Scientist: The target is the cell division protein ZapA from Euryarchaeota, possibly just one domain of it: MILTEFEKMVYDGLMKCENLEDCKTIVKESINMLNEFKDDENSKPYYLMTLSNLSTMLQMMSHSLSVEQFKEELNKVVEF

The starting design is an 88-residue minibinder: NSKKEKKKLEKLIKIVEKIMEKVKEKDFKTAMELADEVMEVAKDDKKIVKLVKHIKDEIENDPNVNVWILLIKLMRVIAIVMKKLRQQ

Modelled complex:
Amino acid sequence: MILTEFEKMVYDGLMKCENLEDCKTIVKESINMLNEFKDDENSKPYYLMTLSNLSTMLQMMSHSLSVEQFKEELNKVVEF
Amino acid sequence: NSKKEKKKLEKLIKIVEKIMEKVKEKDFKTAMELADEVMEVAKDDKKIVKLVKHIKDEIENDPNVNVWILLIKLMRVIAIVMKKLRQQ
């Protein structure tokens, strides 16, 4: 998963979380921010790619037993 | 007029960016004072006022507030203001 600059900031926040509920909140708030651009045709490829990546992070959290497991799984797929 | 509204929106972006800096520094007193300034400058925009008030309340009432959650919410305020600025 190749990350944009916004997603890199989200990733940094996720790595500082101590529990899955905070991680979930970060990703949901990031989607709320991203949705301010959903009708902007100039941003559409960026919006779609970023939404896909954030949605994947939520799916990974739903399958994780702990924040540590989520971070391990996320680090297997992210690329800087 | 359009020029006056544009200057107001540009001012809002600068203040919100200062709030983000103060939140990173954990200077929450200054962050809350700047949030009050945002709400006064943007008092005609219910969406901005509501969101900034929620951020301020979170800072004030939750000693365990996650800085990254605050920063993302503040980026959402900037996104709203920038969208309005493009419409000018």

Where does it sit?

Colleague: Mainly through its fourth helix, it lies against a largely helical site. There the target offers nonpolar Phe6, Met9, Met33 and Phe37, alongside acidic Glu29, Glu36 and Asp40. All structures and changes in binding here are computed, not measured.

Scientist: The binder's Ile80, in that fourth helix, rests against target Glu36. What is the impact of arginine in place of Ile80?

Colleague: Predicted binding strength decreases, so the starting design stays. No reliable pose emerges. A positive charge near a glutamate looks attractive, but the binder's Lys47, Arg76 and Lys83 already pair with it, and another long cation may crowd them.

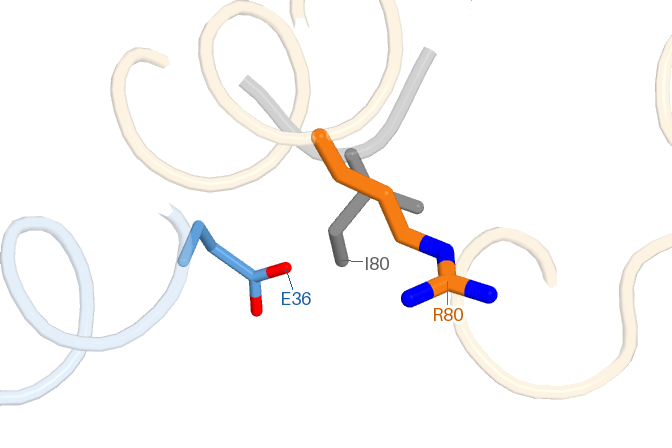
Arginine in place of Ile80 beside target Glu36, with the old side chain gray, the new one orange and target residues blue. The close-ups each come from a single predicted structure, whose polar contacts are dashed; the text goes by what most predictions agree on, which may be fewer bonds.

Scientist: On the same helix, Arg76 touches target Asn32, Met33 and Glu36, forming a salt bridge with the last. Is asparagine in place of Arg76 better, worse or a tie?

Colleague: Far worse, by prediction, and the binder cannot be placed with confidence. Asparagine is short and neutral, so it probably loses both the charge pairing and the reach across that surface.

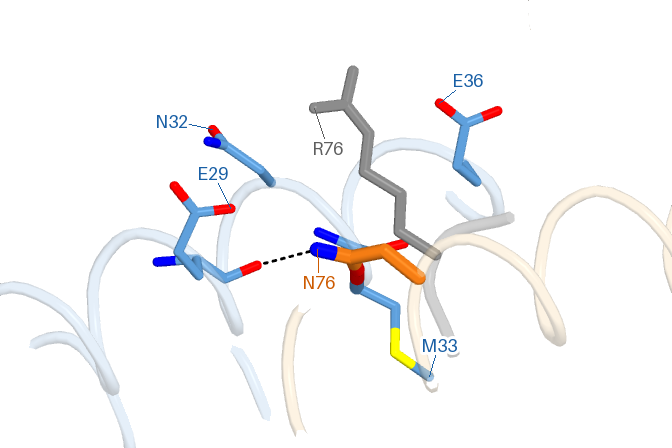
Asparagine in place of Arg76, with target Glu29, Asn32, Met33 and Glu36.

Scientist: Trp68, early in the binder's fourth helix, lies against target Met9, Asp12, Gly13 and Lys16. Does tyrosine in place of Trp68 damage binding?

Colleague: It doesn't; predicted binding improves, and this candidate becomes the running best. Tyrosine keeps those contacts and adds a hydrogen bond to target Lys16. The gain plausibly comes from retaining a flat ring over the glycine while adding a polar attachment.

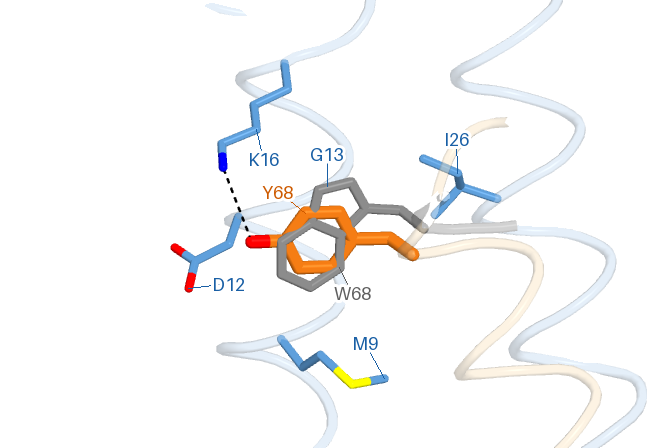
Tyrosine in place of Trp68, with target Met9, Asp12, Gly13 and Lys16.

Scientist: One turn along, Ile72 contacts target Met9, Glu29 and Ser30. Does proline in place of Ile72 reduce the binder's hold?

Colleague: No, the modelled hold becomes firmer, and proline is carried forward. It touches target Glu29 and Ser30. Elsewhere, binder Asn66 gains a hydrogen bond to target Asp22, while binder Leu71 and Lys83 settle against target Met9 and Glu36, respectively. Binder Tyr68 loses target Met9 and Asp12. Proline usually strains a helix, but here its compact ring may let the helix seat differently.

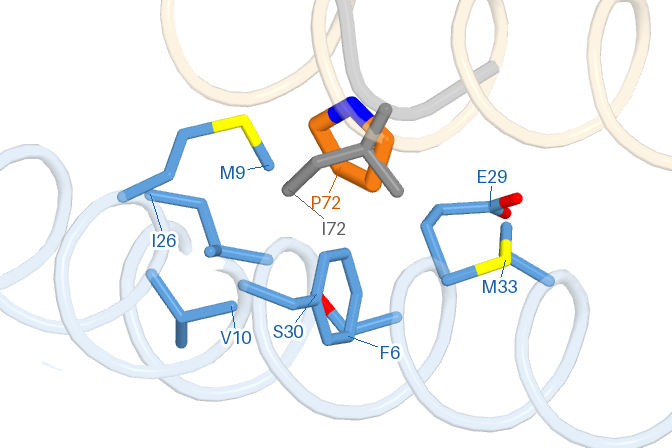
Proline in place of Ile72, with target Met9, Glu29, Ser30 and their neighbours.

Scientist: Binder Lys47, in the third helix, forms a salt bridge with target Glu36, which Ile80 also touches; Pro72 meets target Glu29 and Ser30. What is the combined impact of glutamate in place of Lys47, leucine in place of Pro72 and lysine in place of Ile80?

Colleague: Computed binding strength falls sharply, with no dependable pose. Glutamate could repel target Glu36, and either other mutation could cause crowding, but this candidate cannot separate their effects.

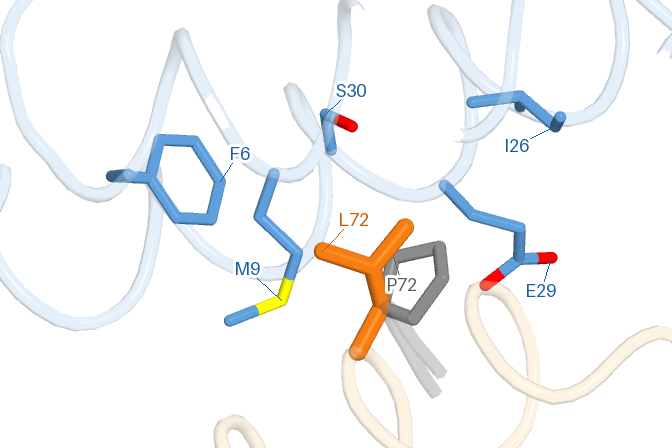
Leucine in place of Pro72, with target Phe6, Met9, Ile26, Glu29 and Ser30.

Scientist: Binder Arg76 still spans target Asn32, Met33 and Glu36. How would you tag tyrosine in place of Arg76: better, worse or tie?

Colleague: Far worse in the prediction, and its contacts are uncertain. Tyrosine is large but rigid and uncharged, which suggests that bulk alone cannot replace a flexible chain ending in a positive charge.

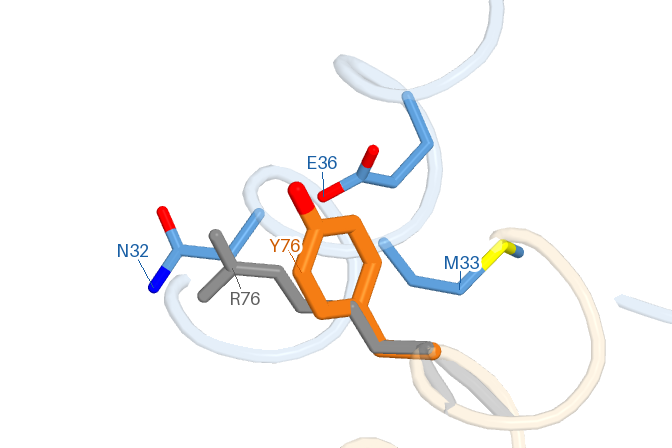
Tyrosine in place of Arg76, overlaid on the earlier design's pose, with target Asn32, Met33 and Glu36.

Scientist: Take tryptophan in place of Pro72, the binder residue against target Glu29 and Ser30. Does that damage binding?

Colleague: It does; predicted binding suffers badly. There is no trustworthy pose to inspect, but such a large ring probably cannot fit where proline sits without pushing the helices apart.

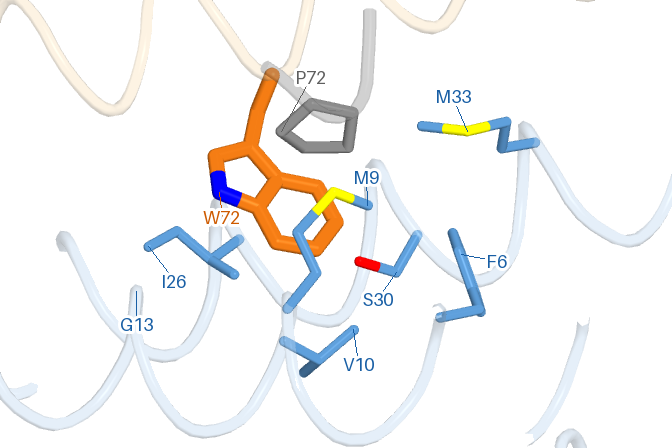
Tryptophan in place of Pro72, with target residues including Phe6, Met9, Ile26 and Ser30.

Scientist: Next door, binder Lys73 leans on target Glu29. Does arginine in place of Lys73 loosen the hold?

Colleague: Yes, the expected hold is reduced, so lysine stays. Arginine keeps the contact and even adds a salt bridge to that glutamate. The contacts don't explain the loss, and an extra salt bridge is no guarantee of improvement.

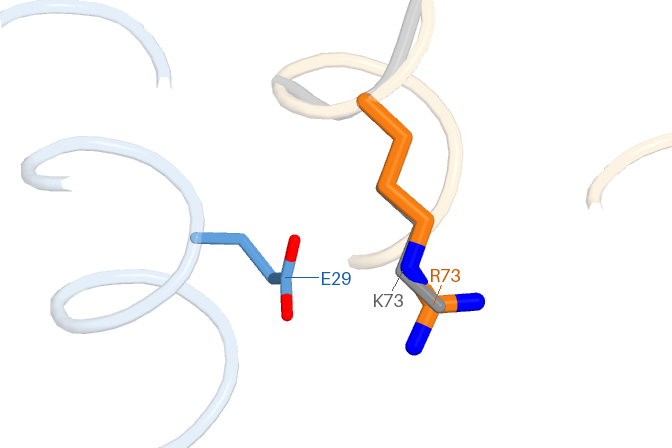
Arginine in place of Lys73, beside target Glu29.

Scientist: Leu71, also in the binder's fourth helix, sits against target Met9. What does phenylalanine in place of Leu71 do to binding strength?

Colleague: It is predicted to decrease. Phenylalanine only grazes the methionine. Both side chains are nonpolar, but branched leucine seems to match this spot better than a flat ring.

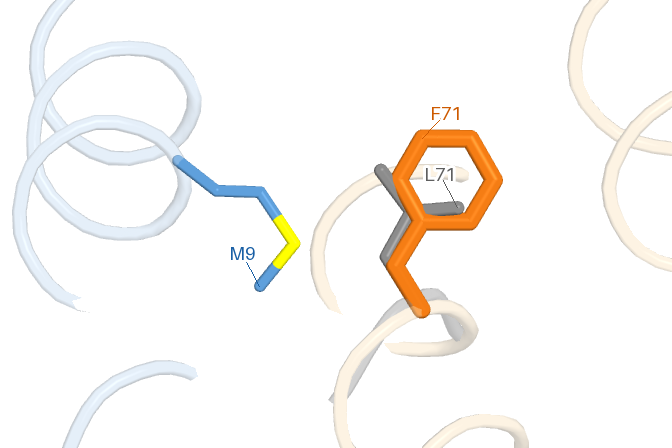
Phenylalanine in place of Leu71, beside target Met9.

Scientist: Now consider leucine in place of Pro72 alone, at the contact with target Glu29 and Ser30. Better, worse or tie?

Colleague: Far worse, as modelled, with no convincing placement. This mutation could therefore suffice to explain the earlier triple's decline, though that doesn't clear its companions. Isoleucine, leucine and tryptophan all trail proline, suggesting a need for compactness or for proline's backbone shape.

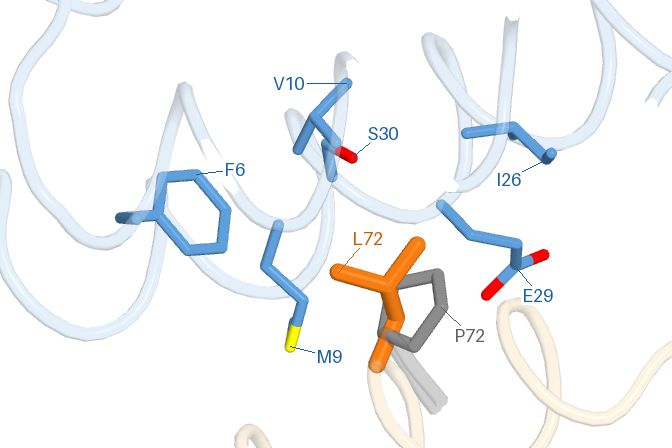
Leucine in place of Pro72, with target Phe6, Met9, Val10, Ile26, Glu29 and Ser30.

Scientist: Binder Ile15, in the first helix, has no steady target contact. Lys47 and the fourth helix's Arg86 form salt bridges with target Glu36 and Asp40, respectively. Do leucine in place of Ile15, arginine in place of Lys47 and lysine in place of Arg86 together damage binding?

Colleague: They do; computed binding suffers, and the set is dropped. Both salt bridges survive and leucine makes no steady contact, so the contacts offer no explanation, and no single mutation can be blamed.

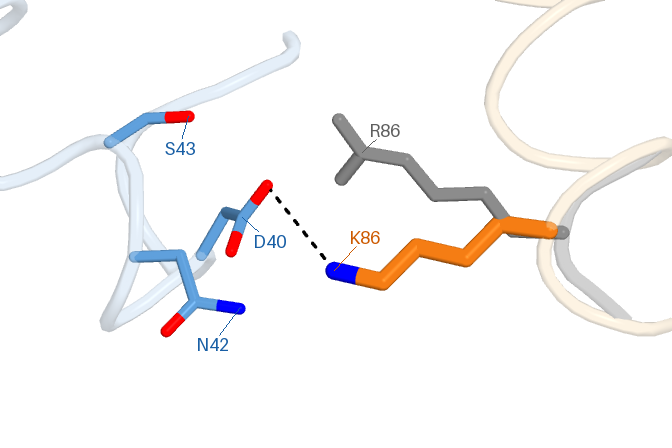
Lysine in place of Arg86, with target Asp40, Asn42 and Ser43.

Scientist: Binder Lys83 lies against target Glu36, pairing with its charge and hydrogen bonding to its backbone. Arg86 pairs with target Asp40, and Pro72 meets target Glu29 and Ser30. Do glutamate in place of Pro72, histidine in place of Lys83 and glutamine in place of Arg86 weaken the hold?

Colleague: Yes, the predicted hold is greatly reduced, and the pose is unresolved. Removing two positive charges and adding a negative one probably suits this acidic surface poorly, though each mutation's share is unknown.

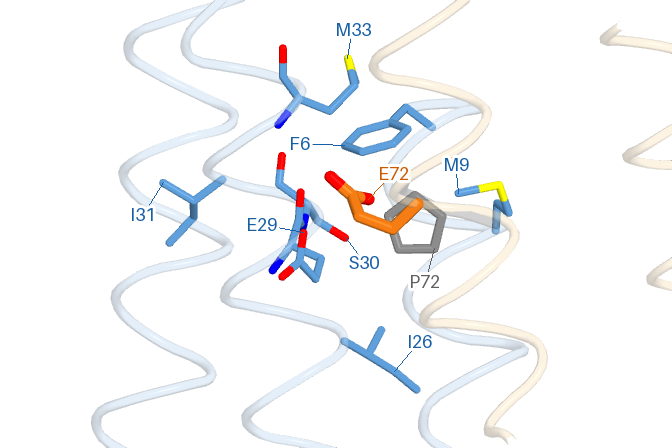
Glutamate in place of Pro72, overlaid on the earlier design's pose, with target residues including Met9, Glu29 and Ser30.

Scientist: Asn66, in a binder loop, hydrogen bonds to target Asp22. In the following helix, Ile69 touches target Asp22 and Thr25, and Arg76 covers target Asn32, Met33 and Glu36. What is the impact of histidine in place of Asn66, threonine in place of Ile69 and alanine in place of Arg76?

Colleague: Modelled binding strength drops steeply, leaving no credible pose. Losing the arginine is a plausible cause, given its other replacements, but the accompanying mutations may also contribute.

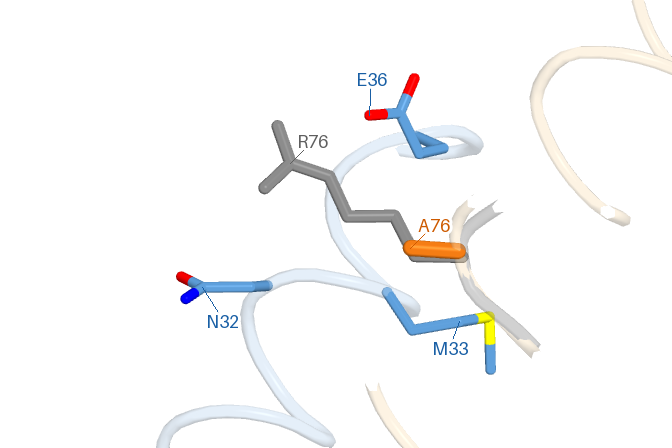
Alanine in place of Arg76, overlaid on the earlier design's pose, with target Asn32, Met33 and Glu36.

Scientist: Back to binder Ile80, against target Glu36. Is valine in place of Ile80 better, worse or a tie?

Colleague: Better, by prediction, and valine joins the running best. It touches the same glutamate, so the contacts don't reveal why. Since arginine fares worse here, a smaller side chain may leave more room for the surrounding salt bridges.

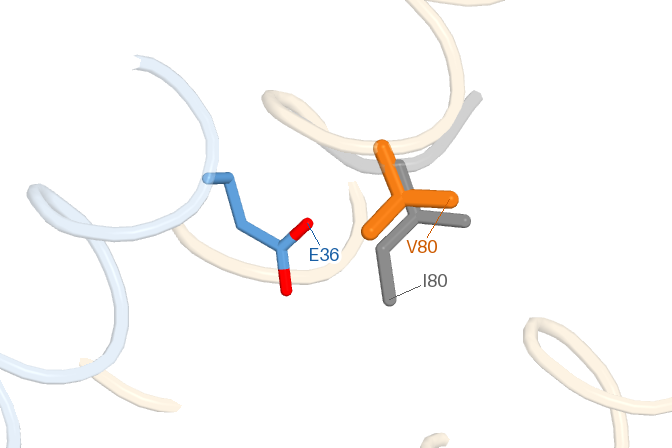
Valine in place of Ile80, beside target Glu36.

Scientist: Does leucine in place of Asn66, the binder loop residue hydrogen bonded to target Asp22, damage binding?

Colleague: It does; predicted binding suffers severely. Leucine touches the aspartate, but its side chain cannot hydrogen bond. Binder Tyr68 also loses its hydrogen bond to target Lys16, and binder Ala79 loses contact with target Met33. The asparagine may help position the whole helix.

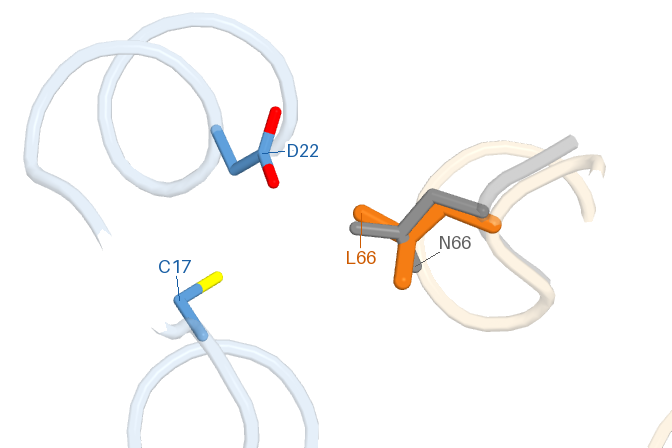
Leucine in place of Asn66, with target Cys17 and Asp22.

Scientist: The binder's Asp27, in a loop, and Lys84, in the fourth helix, have no steady target contact. Arg86 now has a salt bridge to target Asp40 and a hydrogen bond to target Ser43. Do glutamate in place of Asp27, leucine in place of Lys84 and lysine in place of Arg86 reduce the hold?

Colleague: No, the computed hold becomes firmer, and all three are carried forward. Lysine keeps the salt bridge without the hydrogen bond, and the other two still make no steady contact, so the gain is unexplained. The same lysine appears in an earlier, less favorable candidate, and nothing isolates its effect.

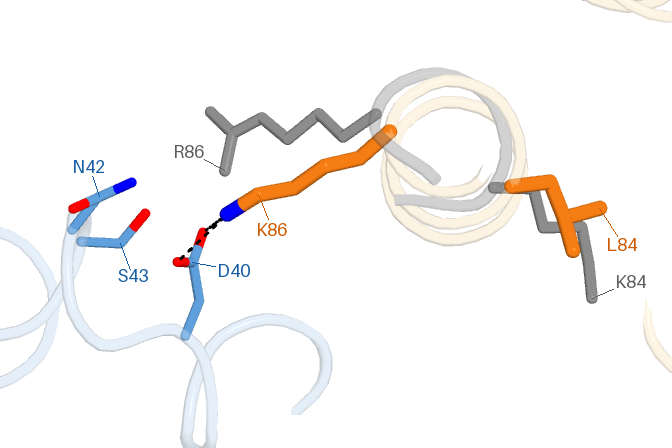
Lysine in place of Arg86 and leucine in place of Lys84, with target Asp40, Asn42 and Ser43.

Scientist: Binder Tyr68 rests on target Gly13 and Lys16. How does glutamate in place of Tyr68 affect binding strength?

Colleague: It is predicted to decrease greatly, and no clear pose emerges. Glutamate might in principle pair with the lysine, but it lacks the broad ring that tyrosine and tryptophan can lay over a glycine, which probably matters more.

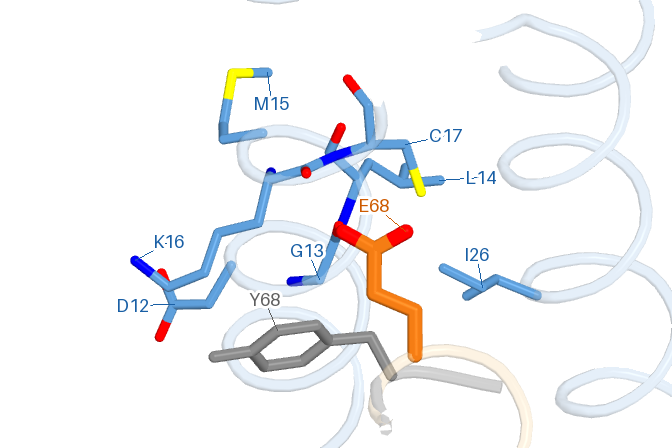
Glutamate in place of Tyr68, overlaid on the earlier design's pose, with target residues including Asp12, Gly13 and Lys16.

Scientist: Binder Arg76 lies along target Asn32 and Met33 and pairs with target Glu36. Which tag fits lysine in place of Arg76: better, worse or tie?

Colleague: Far worse, as computed. Lysine keeps those contacts, including the salt bridge, and adds a hydrogen bond to target Asn32, while binder Ala79 loses target Met33. That hardly explains so large a drop. Arginine's broad, flat charged tip may provide a fit that charge alone cannot.

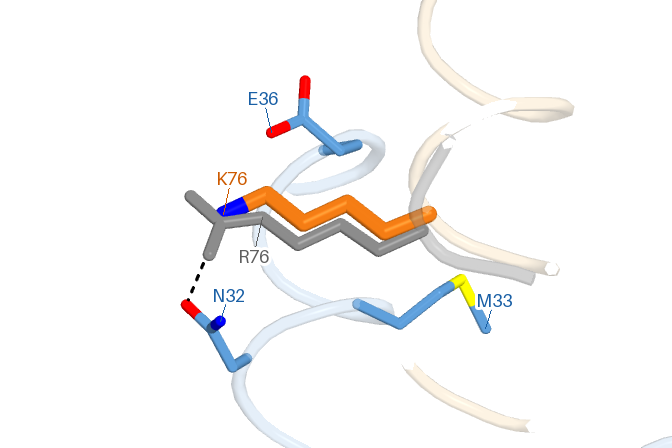
Lysine in place of Arg76, with target Asn32, Met33 and Glu36.

Scientist: Which design comes out best overall?

Colleague: The one carrying Glu27, Tyr68, Pro72, Val80, Leu84 and Lys86. It is predicted to bind far better than the start, with a confidently modelled interface: NSKKEKKKLEKLIKIVEKIMEKVKEKEFKTAMELADEVMEVAKDDKKIVKLVKHIKDEIENDPNVNVYILLPKLMRVIAVVMKLLKQQ

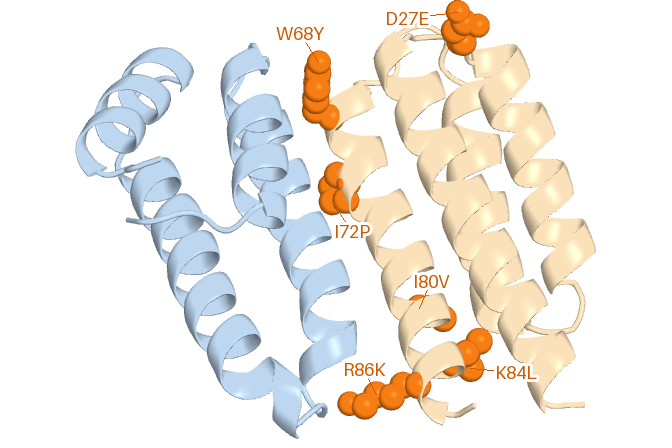
The final complex, with the target pale blue, the binder pale orange and side chains that differ from the start as orange spheres.

Scientist: What does this target want from a binder?

Colleague: The predictions favor a helix with a nonpolar middle and positive charges facing the target's acids. Binder Leu71, Met75 and Ala79 together cover target Phe6, Met9, Met33 and Phe37, although positions 75 and 79 are never varied. Binder Lys47, Arg76 and Lys83 surround target Glu36, and Lys86 pairs with target Asp40. Position 76 favors arginine specifically.

Elsewhere on the binder, they favor a hydrogen-bonding asparagine at 66 for target Asp22, tyrosine at 68 over target Gly13 and Lys16, compact proline at 72 against target Glu29 and Ser30, and small valine at 80. They argue against larger residues at 72, leucine at 66, glutamate at 68, phenylalanine at 71, and arginine at 73 or 80, even with a target glutamate close by.